Biochemist: The target is the EcoO109IR domain-containing protein, a bacterial type II restriction endonuclease.
Target sequence: MITLETKQIILEKLDHWVKFTLAKNHKSNTQKCGRLKTFKINPLLLPYLTYYLTGNLKPESIAKALIYPRVLSTSITTTFGTGLQKFITDTLVEICGGSGIQGIDIEFIDQTDGKKRYCQVKLGPNTINKDDVKTIKDHFQSAKNISRTNNIGIIHENLVVGIIYGEENEKNANLKKVEQEYEVYIGQDFWYRLTGDPKFYKKMILTISEASKNINMKRTVEKTIKSLALEIDEKKLFAV
Starting binder, a 76-residue minibinder: SEKDMYLFLKLMNLNDALQVYMKENGGKATVKEADELIAKAKELKKKTKSKMLRMMFLAFIVAVVQNSGGIPKGFN
All structures and verdicts here are a prediction model's reading of the interface, not laboratory measurements.

Biochemist: The first candidate is F75W. Phe75 sits in the binder's C-terminal loop and packs against the target's Tyr48, Leu49 and Tyr52. Does F75W leave binding unchanged?

Structural biologist: Yes, predicted binding is unchanged, so the template stays as it is. Trp75 rests on the same three target residues. One aromatic ring probably does the other's job in this nonpolar, aromatic patch.

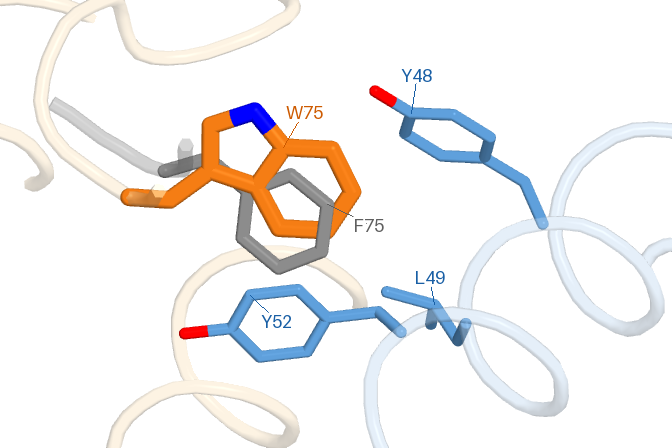
Close-up of F75W, with the old side chain in gray, the new one in orange and target residues Tyr48, Leu49 and Tyr52 in blue. These views use one predicted model apiece and draw its polar contacts as dashes; the text counts only contacts that most of the models share.

Biochemist: Next is Y6R. Tyr6, on the binder's helix 1, packs on the target's Ile205. True or false: Y6R strengthens binding to the target.

Structural biologist: False; predicted binding is essentially unchanged, and the template keeps Tyr6. Arg6 still packs on Ile205. The long carbon chain of arginine can probably cover that residue about as well as the tyrosine ring does.

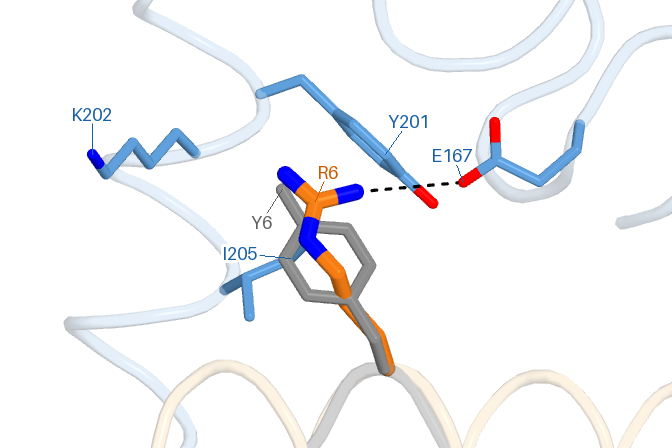
Close-up of Y6R, with target residues Glu167, Tyr201, Lys202 and Ile205.

Biochemist: Now A59H. Ala59 is on the binder's helix 3, and its small side chain touches only the target's Tyr68. Does A59H make this binder a better binder?

Structural biologist: Yes, it is predicted to be a better one, and His59 joins the template. The histidine reaches Leu53, Tyr68, Pro69 and Leu72 on the target. A few neighboring contacts shift, with some gained and some lost. The likely reason is size: a larger, aromatic side chain covers surface that alanine leaves bare.

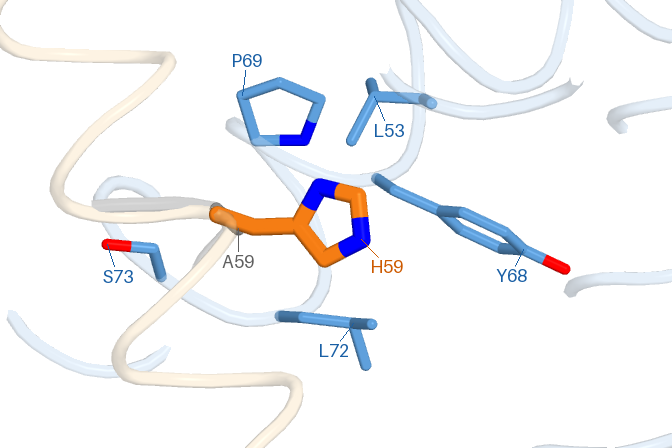
Close-up of A59H, with target residues Leu53, Tyr68, Pro69, Leu72 and Ser73.

Biochemist: The next candidate carries S1R, N13Y and Q66I. Ser1, in the N-terminal loop, only grazes the target's Ser209. Asn13, on helix 1, packs on Pro125, Asn126 and Tyr165 and hydrogen-bonds with Asn126 through both side chain and backbone, and with Tyr165 through its backbone. Gln66, on helix 3, packs on Leu49. If we introduced all three, should we expect the binder to improve?

Structural biologist: No, expect no meaningful change; the template stands. Arg1 packs on the target's Lys213, but the two carry like charges. Tyr13 loses the side-chain hydrogen bonds to Asn126, keeps the backbone ones and touches Glu170. Ile66 adds Pro69. These gains and losses may offset each other, though the trio can't show what each mutation does.

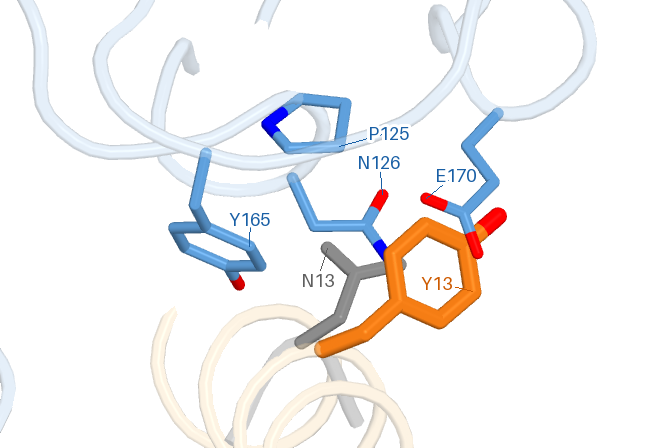
Close-up of N13Y, with target residues Pro125, Asn126, Tyr165 and Glu170.

Biochemist: F75W again, this time on the template with His59. Phe75 still packs on Tyr48, Leu49 and Tyr52. Is the F75W variant predicted to strengthen or weaken binding to the target?

Structural biologist: Neither; predicted binding stays about the same, and Phe75 remains in the template. Trp75 covers the same three residues, while Val20 of the binder loses its contact with the target's Thr127. As before, swapping one large aromatic for another seems to change little here.

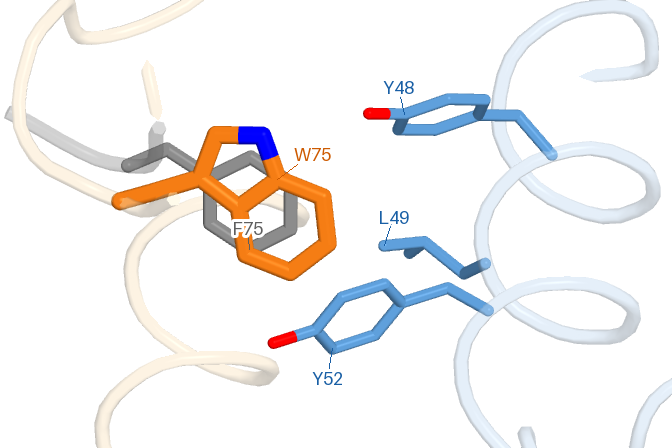
Close-up of F75W on the His59 template, with target residues Tyr48, Leu49 and Tyr52.

Biochemist: Consider D16Y. Asp16, on helix 1, packs on the target's Asn126 and Thr127 and hydrogen-bonds to Tyr165. Give me a call on D16Y: keep, cut, or indifferent?

Structural biologist: Cut; binding is predicted to worsen, so Asp16 stays. Tyr16 gains Leu123 but gives up the hydrogen bond to Tyr165. Nearby, the binder's Asn13 loses its side-chain hydrogen bonds to Asn126, and Leu9 lets go of Ile205. The likely reason is that tyrosine's extra bulk doesn't make up for the polar contacts lost in this mostly polar patch.

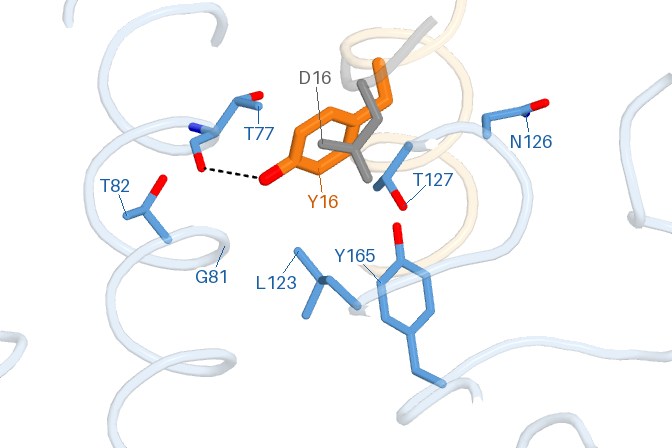
Close-up of D16Y, with target residues Thr77, Gly81, Thr82, Leu123, Asn126, Thr127 and Tyr165.

Biochemist: This candidate combines Y6R, G69K and F75W. Tyr6 packs on Ile205, and Phe75 packs on Tyr48, Leu49 and Tyr52. Gly69, in the loop after helix 3, has no steady contact with the target. Does the trio leave binding unchanged?

Structural biologist: No, predicted binding goes up, and all three mutations enter the template. Arg6 and Trp75 keep their predecessors' contacts, and Lys69 makes no steady one. Asn76 of the binder gains Tyr52, but three contacts elsewhere disappear. The contacts don't explain the gain. Y6R and F75W each looked neutral alone, so the benefit could come from G69K or from the combination.

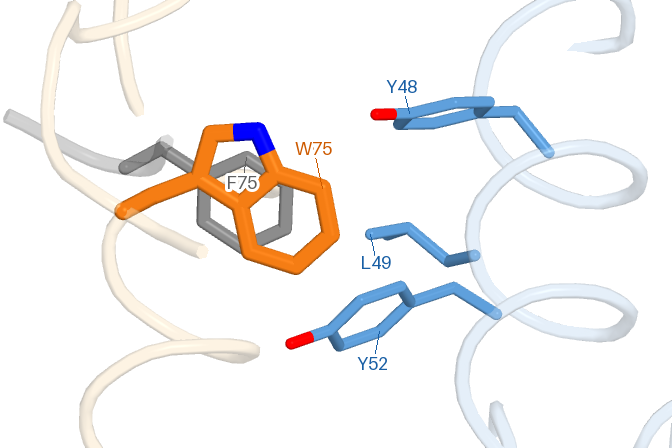
Close-up of F75W in the three-mutation candidate, with target residues Tyr48, Leu49 and Tyr52.

Biochemist: Next, L58K. Leu58, on helix 3, just grazes the target's Leu53. True or false: L58K strengthens binding to the target.

Structural biologist: False; predicted binding is essentially unchanged, and Leu58 stays. Lys58 grazes Leu53 in the same way. A side chain with so little contact probably has little to lose when its chemistry changes.

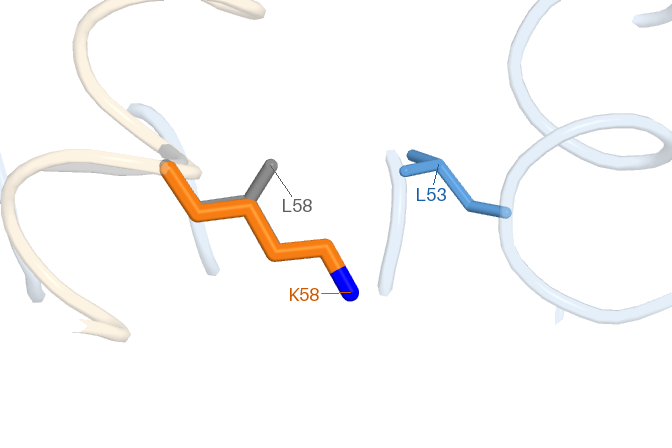
Close-up of L58K, with target residue Leu53.

Biochemist: E36K swaps a negative charge for a positive one on helix 2, where Glu36 has no steady contact with the target. Does E36K make this binder a better binder?

Structural biologist: No, it's predicted to be no different, and the template keeps Glu36. Lys36 has no steady contact either, which fits a flat result.

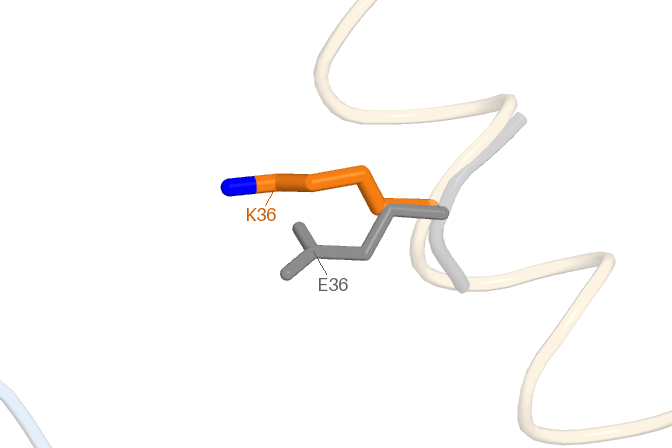
Close-up of E36K, where no target residue is close enough to be drawn.

Biochemist: Now L9E, L11M and M12D together, all on helix 1. Leu9 packs on the target's Tyr165 and Ile205, Leu11 on Thr77, and Met12 on Thr77, Phe80 and Tyr165. If we introduced them, should we expect the binder to improve?

Structural biologist: No, expect a steep decline; the template is unchanged. The model can't place the three new side chains with any confidence, so there are no new contacts to read. Two of the mutations put acidic groups where nonpolar side chains had packed, which probably costs a good deal, but the trio doesn't separate their effects.

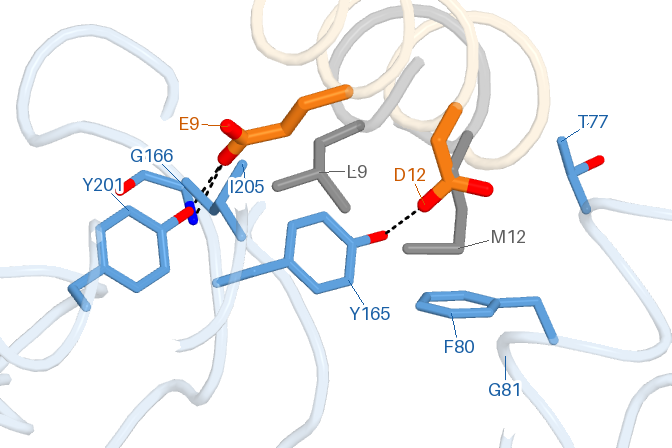
Close-up of L9E and M12D, with target residues Thr77, Phe80, Gly81, Tyr165, Gly166, Tyr201 and Ile205.

Biochemist: This one has D35Q, E36K and G74D. Asp35 and Glu36 are on helix 2 and Gly74 is in the C-terminal loop; none has a steady contact with the target. Is the variant predicted to strengthen or weaken binding to the target?

Structural biologist: It is predicted to strengthen it, and all three mutations join the template. None of the new side chains settles on the target. Elsewhere, the binder's Ile71 now packs on Leu45, and Trp75 gains a hydrogen bond to Tyr48. Those gains may help, but the contacts don't show how the mutations would cause them. E36K alone was flat, so no single change can take the credit.

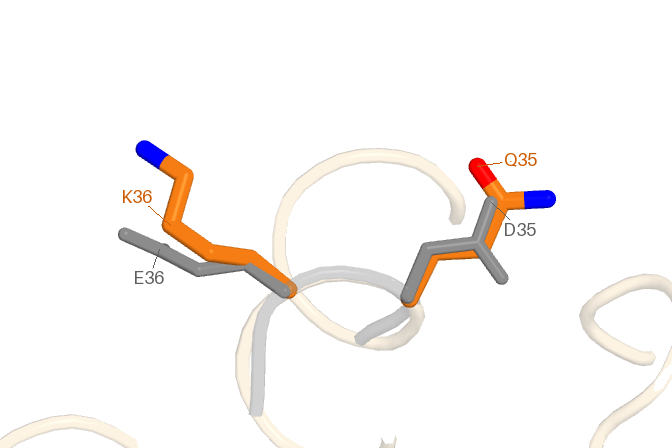
Close-up of D35Q and E36K, where no target residue is close enough to be drawn.

Biochemist: Take F60S. Phe60, on helix 3, packs on the target's Ser73. Give me a call on F60S: keep, cut, or indifferent?

Structural biologist: Indifferent; predicted binding is flat, and Phe60 stays. Ser60 only grazes Ser73, and small contact changes elsewhere go both ways. The phenylalanine's single contact, with a small polar residue, probably contributes little.

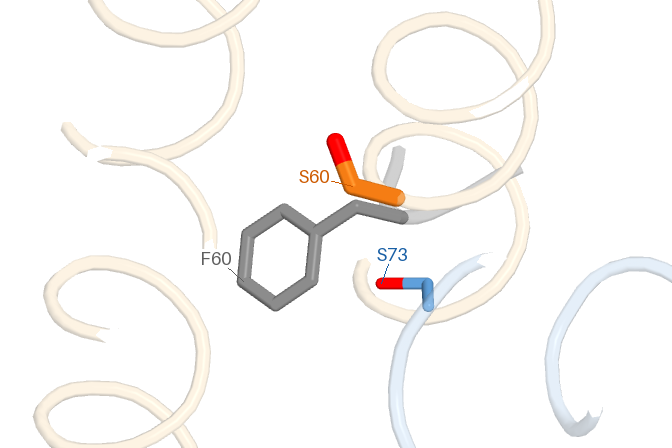
Close-up of F60S, with target residue Ser73.

Biochemist: The next candidate has S1N, L11Y and H59N. Ser1 makes a backbone hydrogen bond to Ser209, Leu11 packs on Thr77, and His59 packs on Leu53, Tyr68 and Leu72. Does the set leave binding unchanged?

Structural biologist: No, predicted binding goes down sharply, and the template stands. Asn1 only grazes Ser209. Tyr11 leaves Thr77 for Ser73 and hydrogen-bonds to the backbone of Leu72 and Ser73. Asn59 trades Leu53 for Pro69. Meanwhile the binder's Met5 and Phe8 lose contacts with Phe80, Ile76 and Thr77. That lost nonpolar packing may be part of the cost, but the three mutations can't be told apart.

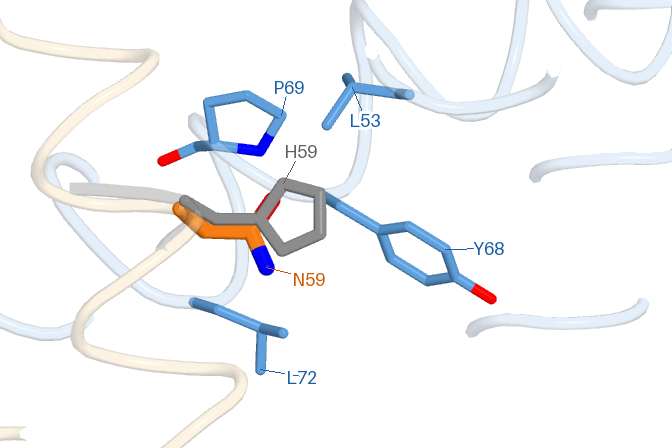
Close-up of H59N, with target residues Leu53, Tyr68, Pro69 and Leu72.

Biochemist: Now N13R, L18F and A63E. Asn13 has its packing and hydrogen bonds at Asn126 and Tyr165. Leu18, on helix 1, grazes Thr74, and Ala63, on helix 3, grazes Pro69, Ser73 and Thr74. True or false: together they strengthen binding to the target.

Structural biologist: False; binding is predicted to get much weaker, and none is kept. Arg13 forms a salt bridge with the target's Glu170 but loses the side-chain hydrogen bonds to Asn126. Phe18 packs on Thr74, and Glu63 pairs with the target's Arg70. With two salt bridges gained, the contacts don't explain so large a drop.

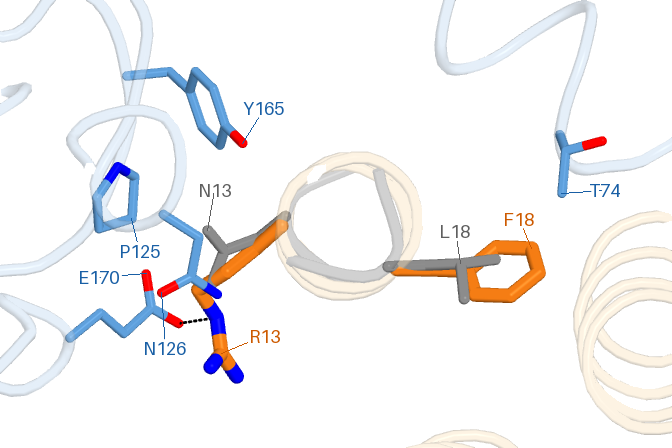
Close-up of N13R and L18F, with target residues Thr74, Pro125, Asn126, Tyr165 and Glu170.

Biochemist: Next come M5D, E24N and W75M. Met5, on helix 1, packs on Phe80, Ile205, Ile208 and Ser209. Glu24, near that helix's end, grazes Asn129 and Lys130. Trp75 packs on Tyr48, Leu49 and Tyr52 and hydrogen-bonds to Tyr48. Does this set make the binder a better binder?

Structural biologist: No, a much worse one by prediction, so the template stays. Asp5 keeps Ile205 and hydrogen-bonds to Ser209, but loses Phe80 and Ile208. Asn24 grazes only Asn129. Met75 loses Leu49 and the hydrogen bond to Tyr48, though its backbone now bonds to Tyr52. A charged group in Met5's nonpolar site is a likely contributor, but its share can't be isolated.

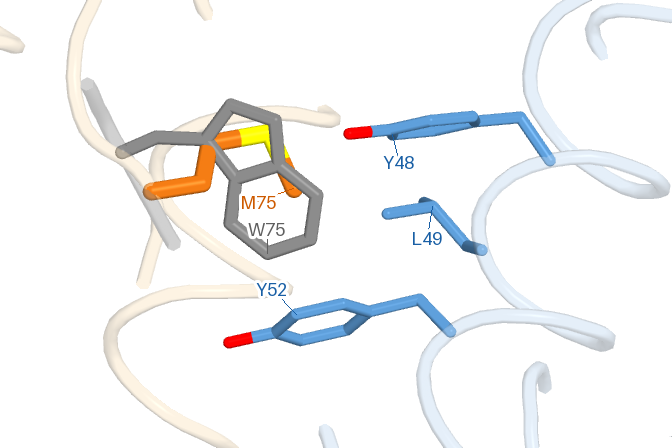
Close-up of W75M, with target residues Tyr48, Leu49 and Tyr52.

Biochemist: This candidate carries F8L, H59L and Q66N. Phe8, on helix 1, packs on Ile76, Thr77 and Phe80. His59 packs on Leu53, Tyr68 and Leu72. Gln66 packs on Leu49 and hydrogen-bonds to the backbone of Ala65. If we introduced them, should we expect the binder to improve?

Structural biologist: No, expect a large decline; the template holds. Leu8 has no steady contact left. Leu59 trades Leu53 for Pro69, and Asn66 packs on Leu45 and Leu49 without the hydrogen bond. The smaller leucine at position 8 probably fails to fill phenylalanine's place, but the other two mutations may also matter.

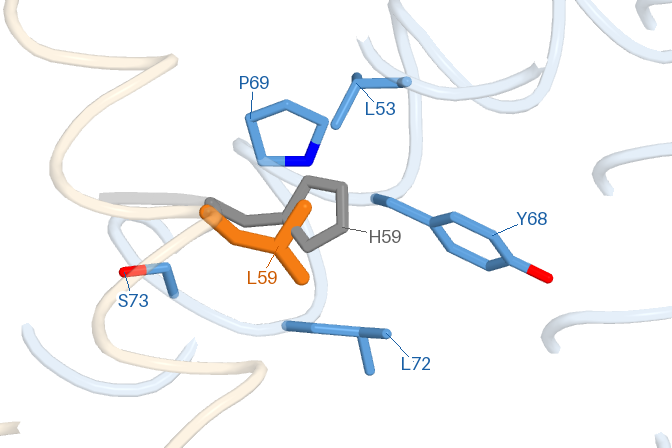
Close-up of H59L, with target residues Leu53, Tyr68, Pro69, Leu72 and Ser73.

Biochemist: L9R is a single change. Leu9 packs on Tyr165 and Ile205, with the target's Glu167 and Glu170 nearby. Is the L9R variant predicted to strengthen or weaken binding to the target?

Structural biologist: It is predicted to weaken it, and by a lot, so Leu9 stays. Arg9 forms salt bridges with Glu167 and Glu170 but loses Ile205. Binder residues Ser1, Glu2 and Met5 also lose contacts. The new charge pairs probably don't repay the nonpolar packing given up.

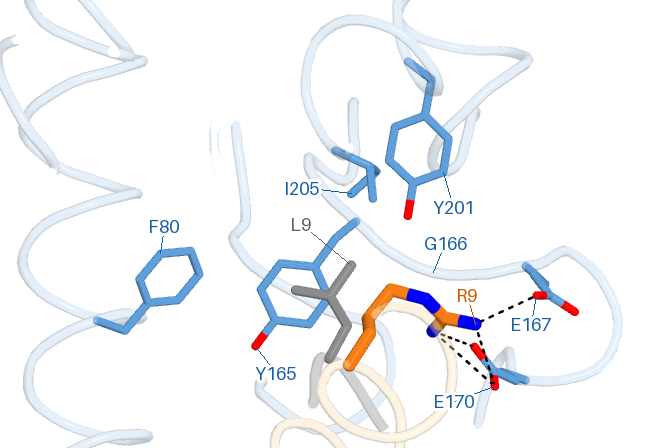
Close-up of L9R, with target residues Phe80, Tyr165, Gly166, Glu167, Glu170, Tyr201 and Ile205.

Biochemist: Now N13L, Q19R and M56Y. Asn13 has the same contacts as before, Gln19 on helix 1 grazes Thr78, and Met56 on helix 3 packs on Leu72. Give me a call on the set: keep, cut, or indifferent?

Structural biologist: Cut; binding is predicted to worsen greatly. Leu13 keeps the backbone hydrogen bonds but can't make the side-chain ones to Asn126. Arg19 still grazes Thr78, and Tyr56 still packs on Leu72. The binder's Asn15 also loses contacts with Thr74 and Thr78. Lost polar contacts may contribute, but Tyr13 lacked the same side-chain bonds in a candidate that came out flat, so they are not a full explanation.

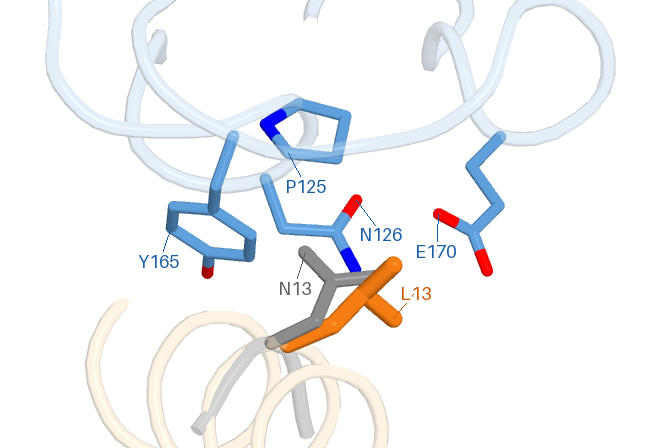
Close-up of N13L, with target residues Pro125, Asn126, Tyr165 and Glu170.

Biochemist: Which design ends up on top?

Structural biologist: The template carrying Y6R, D35Q, E36K, A59H, G69K, G74D and F75W. It is predicted to bind far better than the starting design.
Final binder: SEKDMRLFLKLMNLNDALQVYMKENGGKATVKEAQKLIAKAKELKKKTKSKMLRMMFLHFIVAVVQNSKGIPKDWN

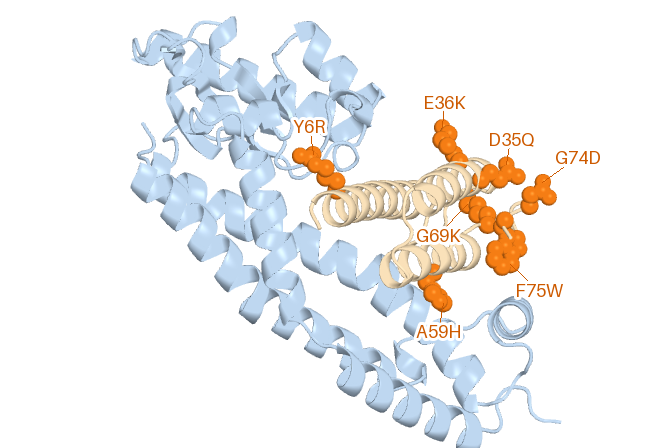
The whole final complex, with the target in pale blue, the binder in pale orange and the side chains that differ from the start as orange spheres.

Biochemist: So what does this target want from a binder?

Structural biologist: The predictions favor a nonpolar face on helix 1. Leu9 is the clearest case: arginine alone there is predicted to be very costly, even with two new salt bridges. Met5, Phe8, Leu11 and Met12 fill the same face, over Thr77, Phe80 and Ile205, and candidates that changed them fell sharply, though always in combinations. Avoid placing charge there.

Farther along helix 1, keep Asp16, whose polar contacts tyrosine doesn't replace. Asn13 is a cautious keep: arginine and leucine appeared in poor combinations, tyrosine in a neutral one.

On helix 3, position 59 favors histidine over alanine; asparagine and leucine came only in candidates that fell. At position 75, a large aromatic suits Tyr48, Leu49 and Tyr52, and phenylalanine and tryptophan look interchangeable. Position 6 accepts tyrosine or arginine, while 58 and 60 tolerate polar replacements.

Finally, mutations away from the interface, at 35, 36, 69 and 74, came in with predicted gains, but only in groups, and the contacts don't say why.